User: The target is a HigA2-like helix-turn-helix domain-containing protein from Pseudomonadaceae, possibly just one domain: MGMIEASSGNLYADLGHTDADTMQAKAQTVVAIHQAIEDQQLSLDSAARLTGISRDELLAILSGQFRDHTLSALGRMQMEIHQCTKK

The starting design is an 82-residue minibinder: KKKKKKKKKKKKKKILYFLLLIIDTRDFLLETGEFSKKILYKILEIIDYALKEIPPEDRESIMPRIFRAQQAHFKKLLKKLQ

Co-folded model of the target and the binder:
């Protein structure tokens, strides 16, 4: 209990991850991708097409396998999903 | 009603962040082999916190099911270190 409340705001650091700030930002971006897909009621296939990656790769990212993707790549995916609401 | 939906959405995002965090940590530890009792206890604390934050009406949803599966997995790993 105290660890969650007393954290410096970065649980990745608390769990011993190196590069904890970058990992926190990546995870927050993936949460934002989840939300964008839900908000736009996109299927997994539609979101994959919008981001230019395979359906299996997108599913892996959304399921927690995003560490090997750069923060900028994840950010582009978020932006590409948002582009379908410009109209 | 919109204020309640907004607060529930923020809470859902926080809990999703915890889920992504513990899954990434599990995969990282499995890849590196750097397990410790201290880290596993911290992971279990995060899972307990997340499960307590999920409203009773959402206990049958997919997210708490995933957390409970991960909890079982980490408890099994903790036993192997003892």
């Amino acid at each position: 209990m105290g660890m969650i409340e007393a954290s410096s705001g970065n649980l990745y650091a608390d769990l011993g991850h190196t590069d904890a700030d970058t990992m926190q930002a990546k995870a927050q971006t993936v949460v934002a991708i989840h939300q964008a897909i839900e908000d736009q009621q996109l299927s997994l296939d539609s979101a994959a097409r919008l981001t230019g990656i395979s359906r299996d790769e997108l599913l892996a990212i959304l399921s927690g396998q995003f560490r090997d993707h750069t923060l900028s790549a994840l950010g582009r995916m978020q932006m590409e999903i948002h582009q379908c609401t410009k109209k | 009603k919109k204020k309640k939906k907004k607060k529930k959405k923020k809470k859902k995002k926080k809990i999703l962040y915890f889920l992504l965090l513990i899954i990434d940590t599990r995969d990282f530890l499995l890849e590196t082999g750097e397990f410790s009792k201290k880290i596993l206890y911290k992971i279990l604390e995060i899972i307990d916190y997340a499960l307590k934050e999920i409203p009773p009406e959402d206990r049958e949803s997919i997210m708490p099911r995933i957390f409970r599966a991960q909890q079982a997995h980490f408890k099994k790993l903790l036993k192997k270190l003892q």

Where do they meet?

Advisor: The binder's first helix lies along target Val30, Val31, His34 and Gln35 and reaches Leu11, Tyr12, Leu15, His17 and Arg67. Its second helix meets target Met3, Ile4, Asp14 and Leu15. All structures and effects on binding here are computed, not measured. Each step is compared with the parent sequence, the best binder so far.

User: What do Y41K, K42H and E45K do?

Advisor: Binder Tyr41 has no steady contact, while Lys42 and Glu45 hydrogen-bond to the backbone of target Asp14 and Met3, respectively. Computed binding goes down sharply. His42 rests against target Leu15, but both hydrogen bonds vanish, a plausible cost.

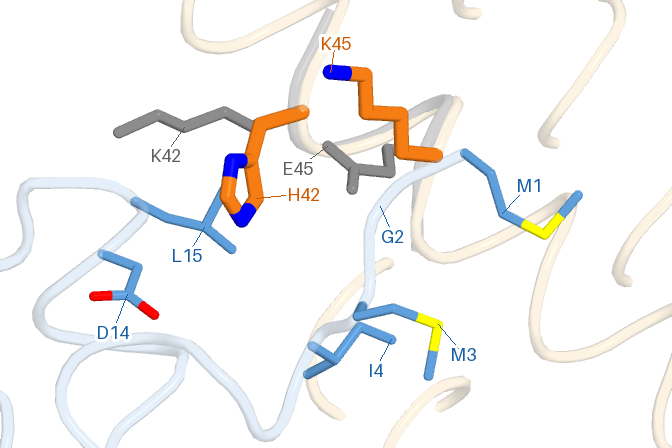
K42H and E45K near target Met3, Asp14 and Leu15, with old side chains gray, new ones orange and target residues blue. In every panel, a dashed line is a polar contact in that particular model; the discussion ignores those that don't recur across predictions.

User: And L21Q with E45K?

Advisor: Binder Leu21 nestles among target Leu11, Tyr12 and Leu15; Glu45 bonds to target Met3. The pair is disfavored by the calculation. Gln21 hydrogen-bonds to the target's Leu11 backbone but leaves Leu15, and Lys45 finds no partner. A polar amide probably suits this greasy patch poorly, though either substitution could contribute.

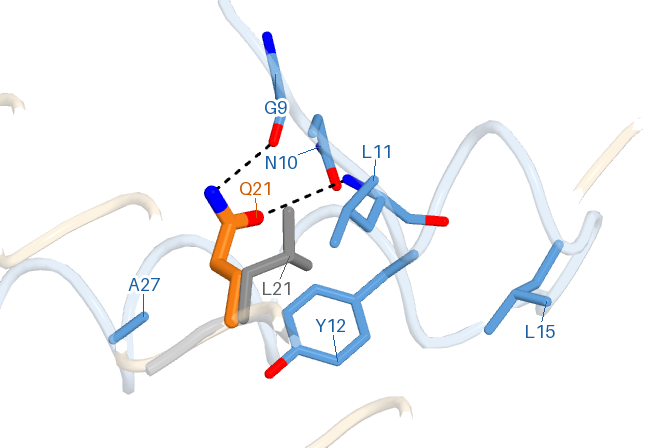
L21Q beside target Leu11, Tyr12 and Leu15.

User: What about L16R and D24Q?

Advisor: Binder Leu16 lies against target Val31 and His34, and Asp24 forms a salt bridge with target Arg67. This step is predicted to impair binding severely. No reliable pose emerges, so the reason is uncertain; placing a charge against valine may be costly.

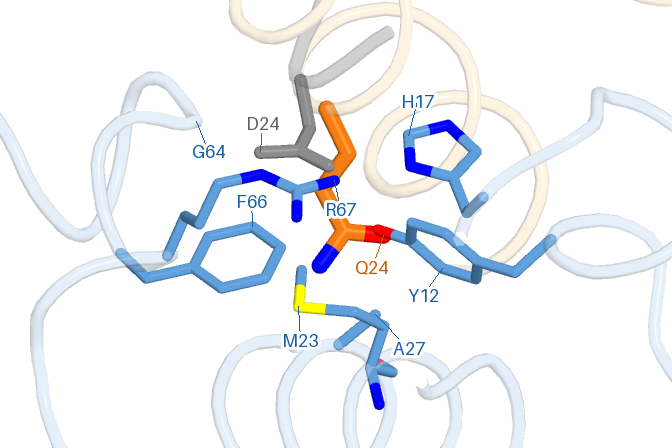
D24Q, overlaid on the parent's pose, near target Tyr12, Phe66 and Arg67.

User: Suppose T25S, F28Y and K42L come together?

Advisor: Binder Thr25 touches target Leu15 and hydrogen-bonds to His17. Binder Phe28 meets target His17 and Arg67, while Lys42 holds target Met3 and Asp14. Computed binding falls steeply. The binder's placement becomes uncertain, so contacts cannot identify the cause.

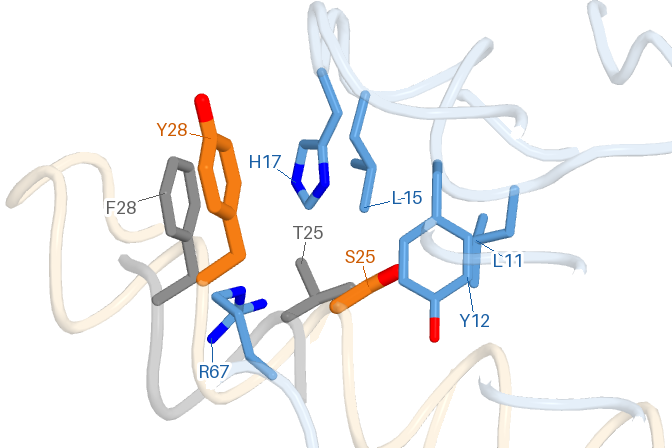
T25S and F28Y near target Leu15, His17 and Arg67.

User: How about Y17W, L21F and D24Q?

Advisor: Binder Tyr17 spans target Tyr12, Gln24, Ala27 and Gln28; Leu21 fills the greasy patch, and Asp24 pairs with target Arg67. The calculation strongly disfavors this set. Larger rings might crowd the interface, but there is no dependable pose to check.

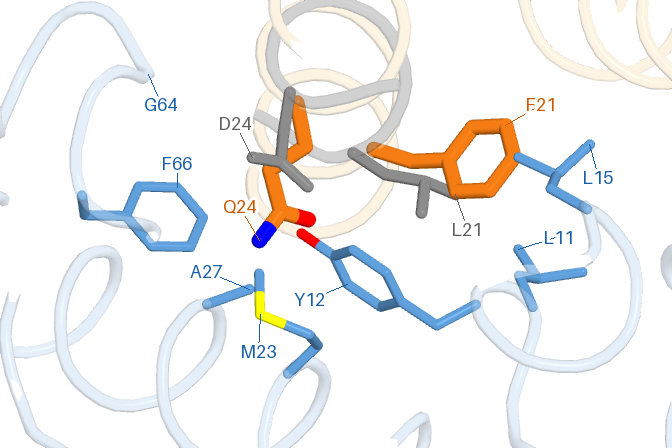
D24Q and L21F, overlaid on the parent's pose, near target Leu11, Tyr12 and Phe66.

User: And K9G, K13L and L21Q?

Advisor: Binder Lys9 touches target Gln35 and forms a salt bridge with Asp39. Binder Lys13 lies across target Val31 and Gln35, and Leu21 occupies its patch. Predicted binding is much weaker, with no trustworthy pose. Glycine removes a charge and may loosen the helix, but its share is unknown.

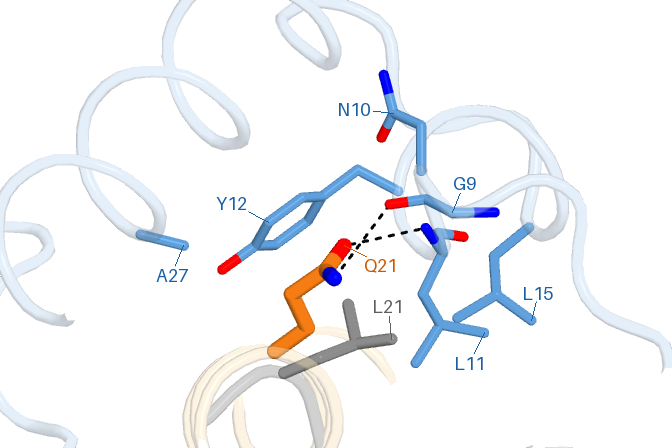
L21Q with target Leu11, Tyr12 and Leu15.

User: What happens with K8R and F18M?

Advisor: Binder Lys8 has no lasting contact, and Phe18 leans on target Leu11. The pair is favored by the calculation and joins the parent sequence. Arg8 stays free and Met18 keeps the same partner. Binder Asp24 gains a hydrogen bond to target Tyr12 and close contact with Phe66 and Arg67. Flexible methionine may let the helix settle better, though neither substitution is tested alone.

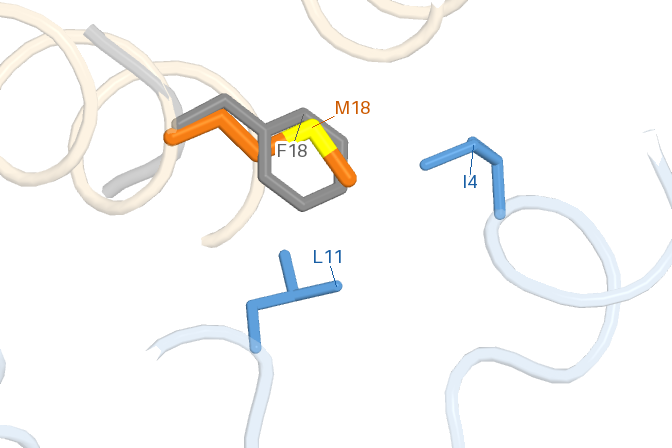
F18M near target Ile4 and Leu11.

User: What of D27N, I43L and Y49F?

Advisor: Binder Asp27 grazes target Gln65, Ile43 touches target Leu15, and Tyr49 meets target Ile4. Computed binding goes up, and all three are carried forward. Asn27 only brushes the target, Leu43 keeps its partner, Phe49 loses its own, and binder Phe28 leaves target His17. These contacts do not explain the gain.

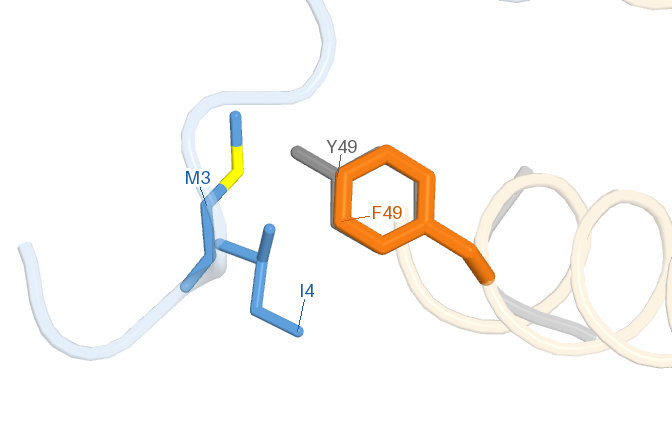
Y49F near target Met3 and Ile4.

User: How do L21Q and A69R fare?

Advisor: Binder Leu21 still meets target Leu11, Tyr12 and Leu15; Ala69, in the third helix, has no steady contact. A large drop in binding is predicted. Arg69 stays clear of the target. Gln21 trades target Leu15 for the backbone bond, while binder Met18 loses target Leu11 and binder Thr25 loses target His17. The disturbance seems to spread along the helix.

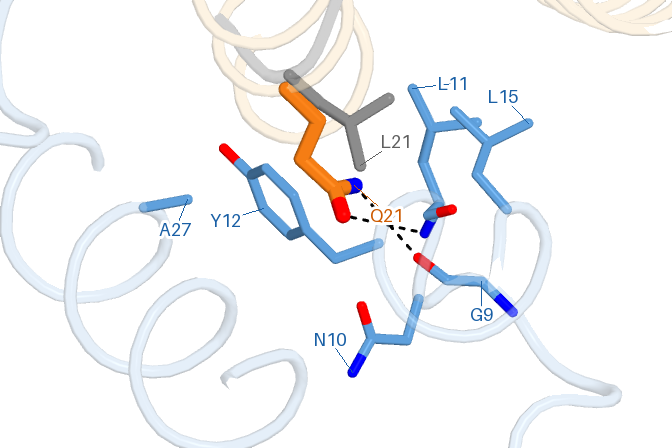
L21Q among target Leu11, Tyr12 and Leu15.

User: And K13I, D24S and F28Y?

Advisor: Binder Lys13 covers target Val31 and Gln35, Asp24 engages target Tyr12, Phe66 and Arg67, and Phe28 touches that arginine too. Computed binding is essentially unchanged, so the parent sequence stays. Ile13 keeps both partners. Ser24 retains the hydrogen bond to target Tyr12 without the salt bridge, and Tyr28 adds target His17. The bridge appears dispensable here, perhaps through compensation.

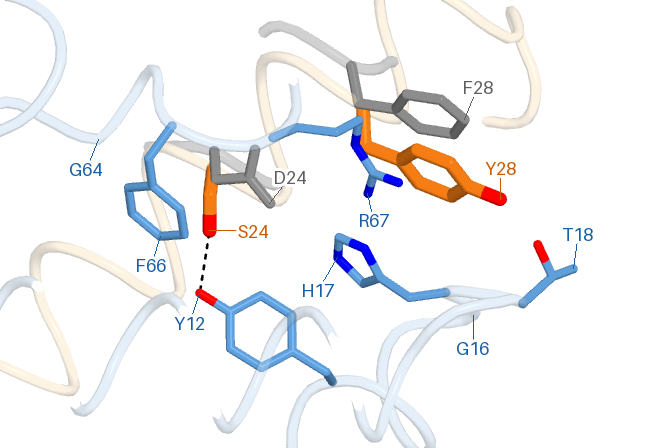
D24S and F28Y near target Tyr12, His17, Phe66 and Arg67.

User: What follows from K14P, L21Q and I39Q?

Advisor: Binder Lys14 has no steady partner, Leu21 fills its patch, and Ile39 skims target Leu15. The combination is heavily disfavored by the calculation. Gln39 now touches target Leu15, but Gln21 lets go of it, and the hydrogen bond to target His17 disappears. Proline may also strain the helix.

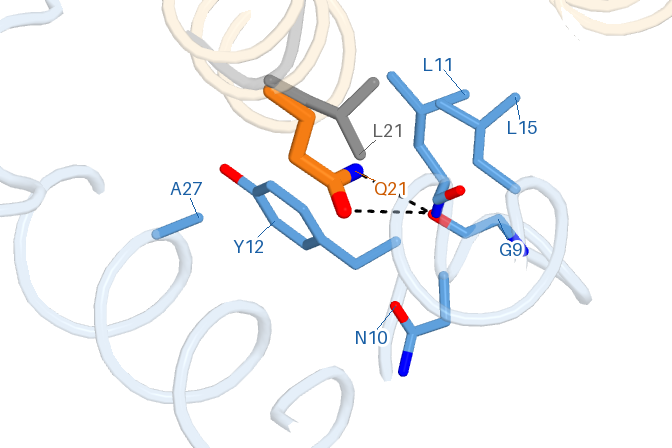
L21Q next to target Leu11, Tyr12 and Leu15.

User: Take K13L, L21Q and K42H.

Advisor: Binder Lys13 contacts target Val31 and Gln35, Leu21 the greasy patch, and Lys42 the target's Asp14 backbone. Computed binding goes far down. Leu13 keeps its partners and His42 hydrogen-bonds to target Asp14. Gln21 again gives up target Leu15, making it the likelier cause.

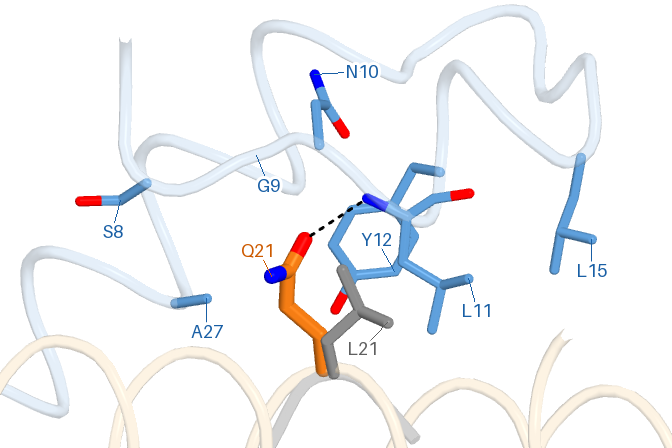
L21Q near target Ser8, Leu11, Tyr12 and Leu15.

User: What about L21Q with L43T?

Advisor: Binder Leu21 and Leu43 both press against target Leu15, from different helices. The pair is predicted to impair binding greatly. No convincing pose remains; possibly too much nonpolar cover is removed.

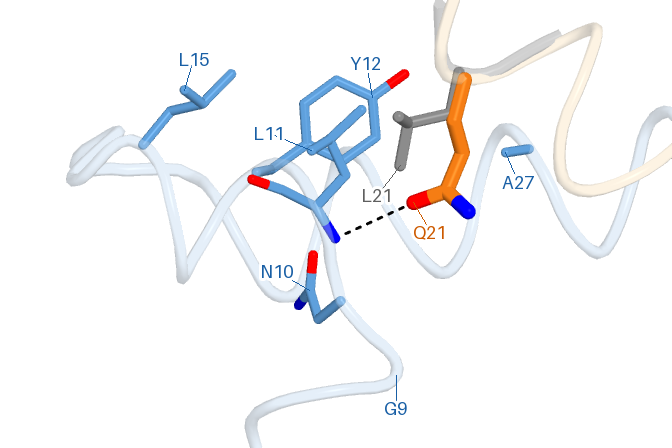
L21Q alongside target Leu11, Tyr12 and Leu15.

User: And K13L with L43T?

Advisor: Binder Lys13 rests on target Val31 and Gln35, and Leu43 on target Leu15. The calculation is about neutral, and neither is adopted. Leu13 preserves its contacts, while Thr43 only grazes its partner. Since threonine is tolerated here, L21Q probably drives the previous step's loss.

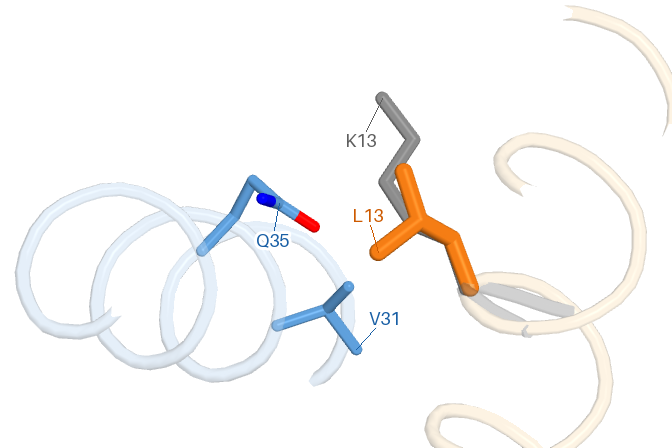
K13L beside target Val31 and Gln35.

User: What if L21Q, L43T and E45K are combined?

Advisor: Both binder leucines contact target Leu15, while Glu45 has no steady partner in this parent. Computed binding drops substantially. Gln21 and Thr43 both miss target Leu15, and Lys45 remains free. Binder Thr25 also leaves target His17, suggesting the same local disturbance.

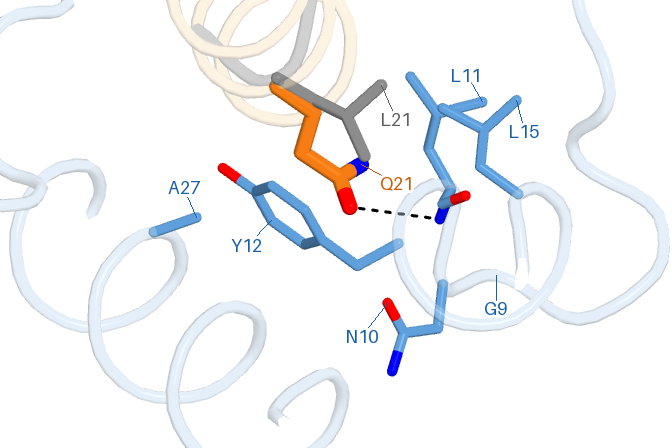
L21Q with target Leu11, Tyr12 and Leu15 around it.

User: How about K13L, L21Q and F28R?

Advisor: Binder Lys13 meets target Val31 and Gln35, Leu21 its usual patch, and Phe28 target Arg67. This set is strongly disfavored by the calculation. Leu13 holds its contacts, Gln21 loses target Leu15, and Arg28 puts a positive charge beside target Arg67, which may add repulsion.

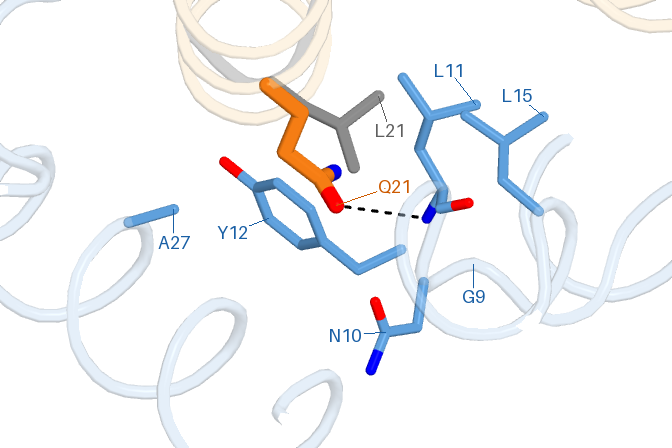
L21Q close to target Leu11, Tyr12 and Leu15.

User: And L21Q with I22V?

Advisor: Binder Leu21 sits in the patch, while neighboring Ile22 makes no steady contact. Binding is predicted to weaken greatly. Val22 merely brushes target Leu11; Gln21 makes its backbone bond as the contacts of binder Met18 with target Leu11 and binder Thr25 with target His17 disappear. With so mild a companion, glutamine is the main suspect.

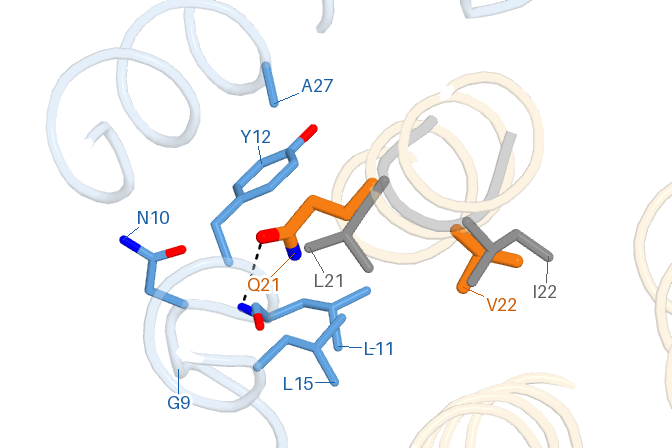
L21Q and I22V near target Leu11, Tyr12 and Leu15.

User: What do L21Q, I23T and D24T do?

Advisor: Beside binder Leu21 in its patch, Ile23 skims target Ser63 and Gly64, and Asp24 engages target Tyr12, Phe66 and Arg67. Computed binding goes down by a wide margin. Thr23 contacts target Gly64, and Thr24 keeps the bond to target Tyr12 but loses Arg67. Gln21's departure from target Leu15 probably contributes again.

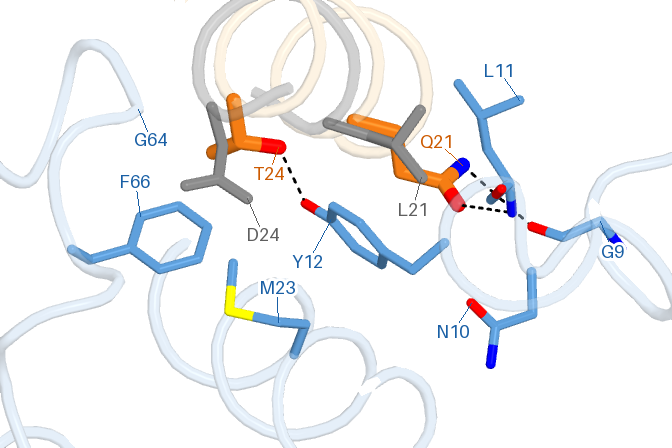
D24T and L21Q near target Leu11, Tyr12, Met23 and Phe66.

User: And K9L, D24T and T25A?

Advisor: Binder Lys9 and Asp24 form salt bridges with target Asp39 and Arg67, respectively, and Thr25 hydrogen-bonds to target His17. The step is predicted to impair binding severely, leaving no credible pose. Losing these polar links together may be too much.

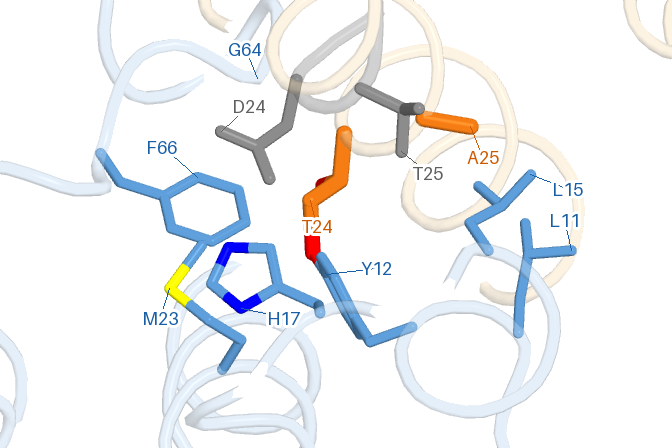
D24T and T25A near target Tyr12, Leu15, His17 and Phe66.

User: Which design comes out best, and what does this target want?

Advisor: The best carries K8R, F18M, D27N, I43L and Y49F, with a confidently modelled interface and far better predicted binding than the start: KKKKKKKRKKKKKKILYMLLLIIDTRNFLLETGEFSKKILYKLLEIIDFALKEIPPEDRESIMPRIFRAQQAHFKKLLKKLQ

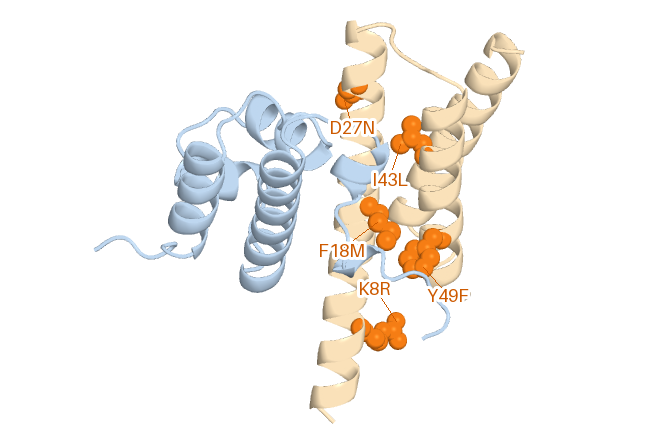
The final complex, with the target pale blue, the binder pale orange and side chains that differ from the start as orange spheres.

The predictions favor nonpolar cover over target Leu11, Tyr12 and Leu15, centered on binder Leu21 and supported by Met18, Leu43 and Ile46. Binder Leu16 and Leu20 cover the surface around target Val31, with Tyr17 beside target Ala27.

Around this core, the favored design has a small hydrogen-bonding side chain at binder position 24 for target Tyr12, Thr25 for target His17, and an aromatic ring at position 28 for target Arg67. Binder Lys9 and Lys12 pair with target Asp39 and Glu38. Position 13 tolerates lysine, leucine or isoleucine in the combinations tried.

Above all, the predictions argue against glutamine at binder position 21: it is never tested alone, but every variant carrying it is disfavored despite the backbone hydrogen bond it can make. More tentatively, they discourage arginine at positions 16 or 28, enlarging positions 17 and 21 together, and removing several polar links at once.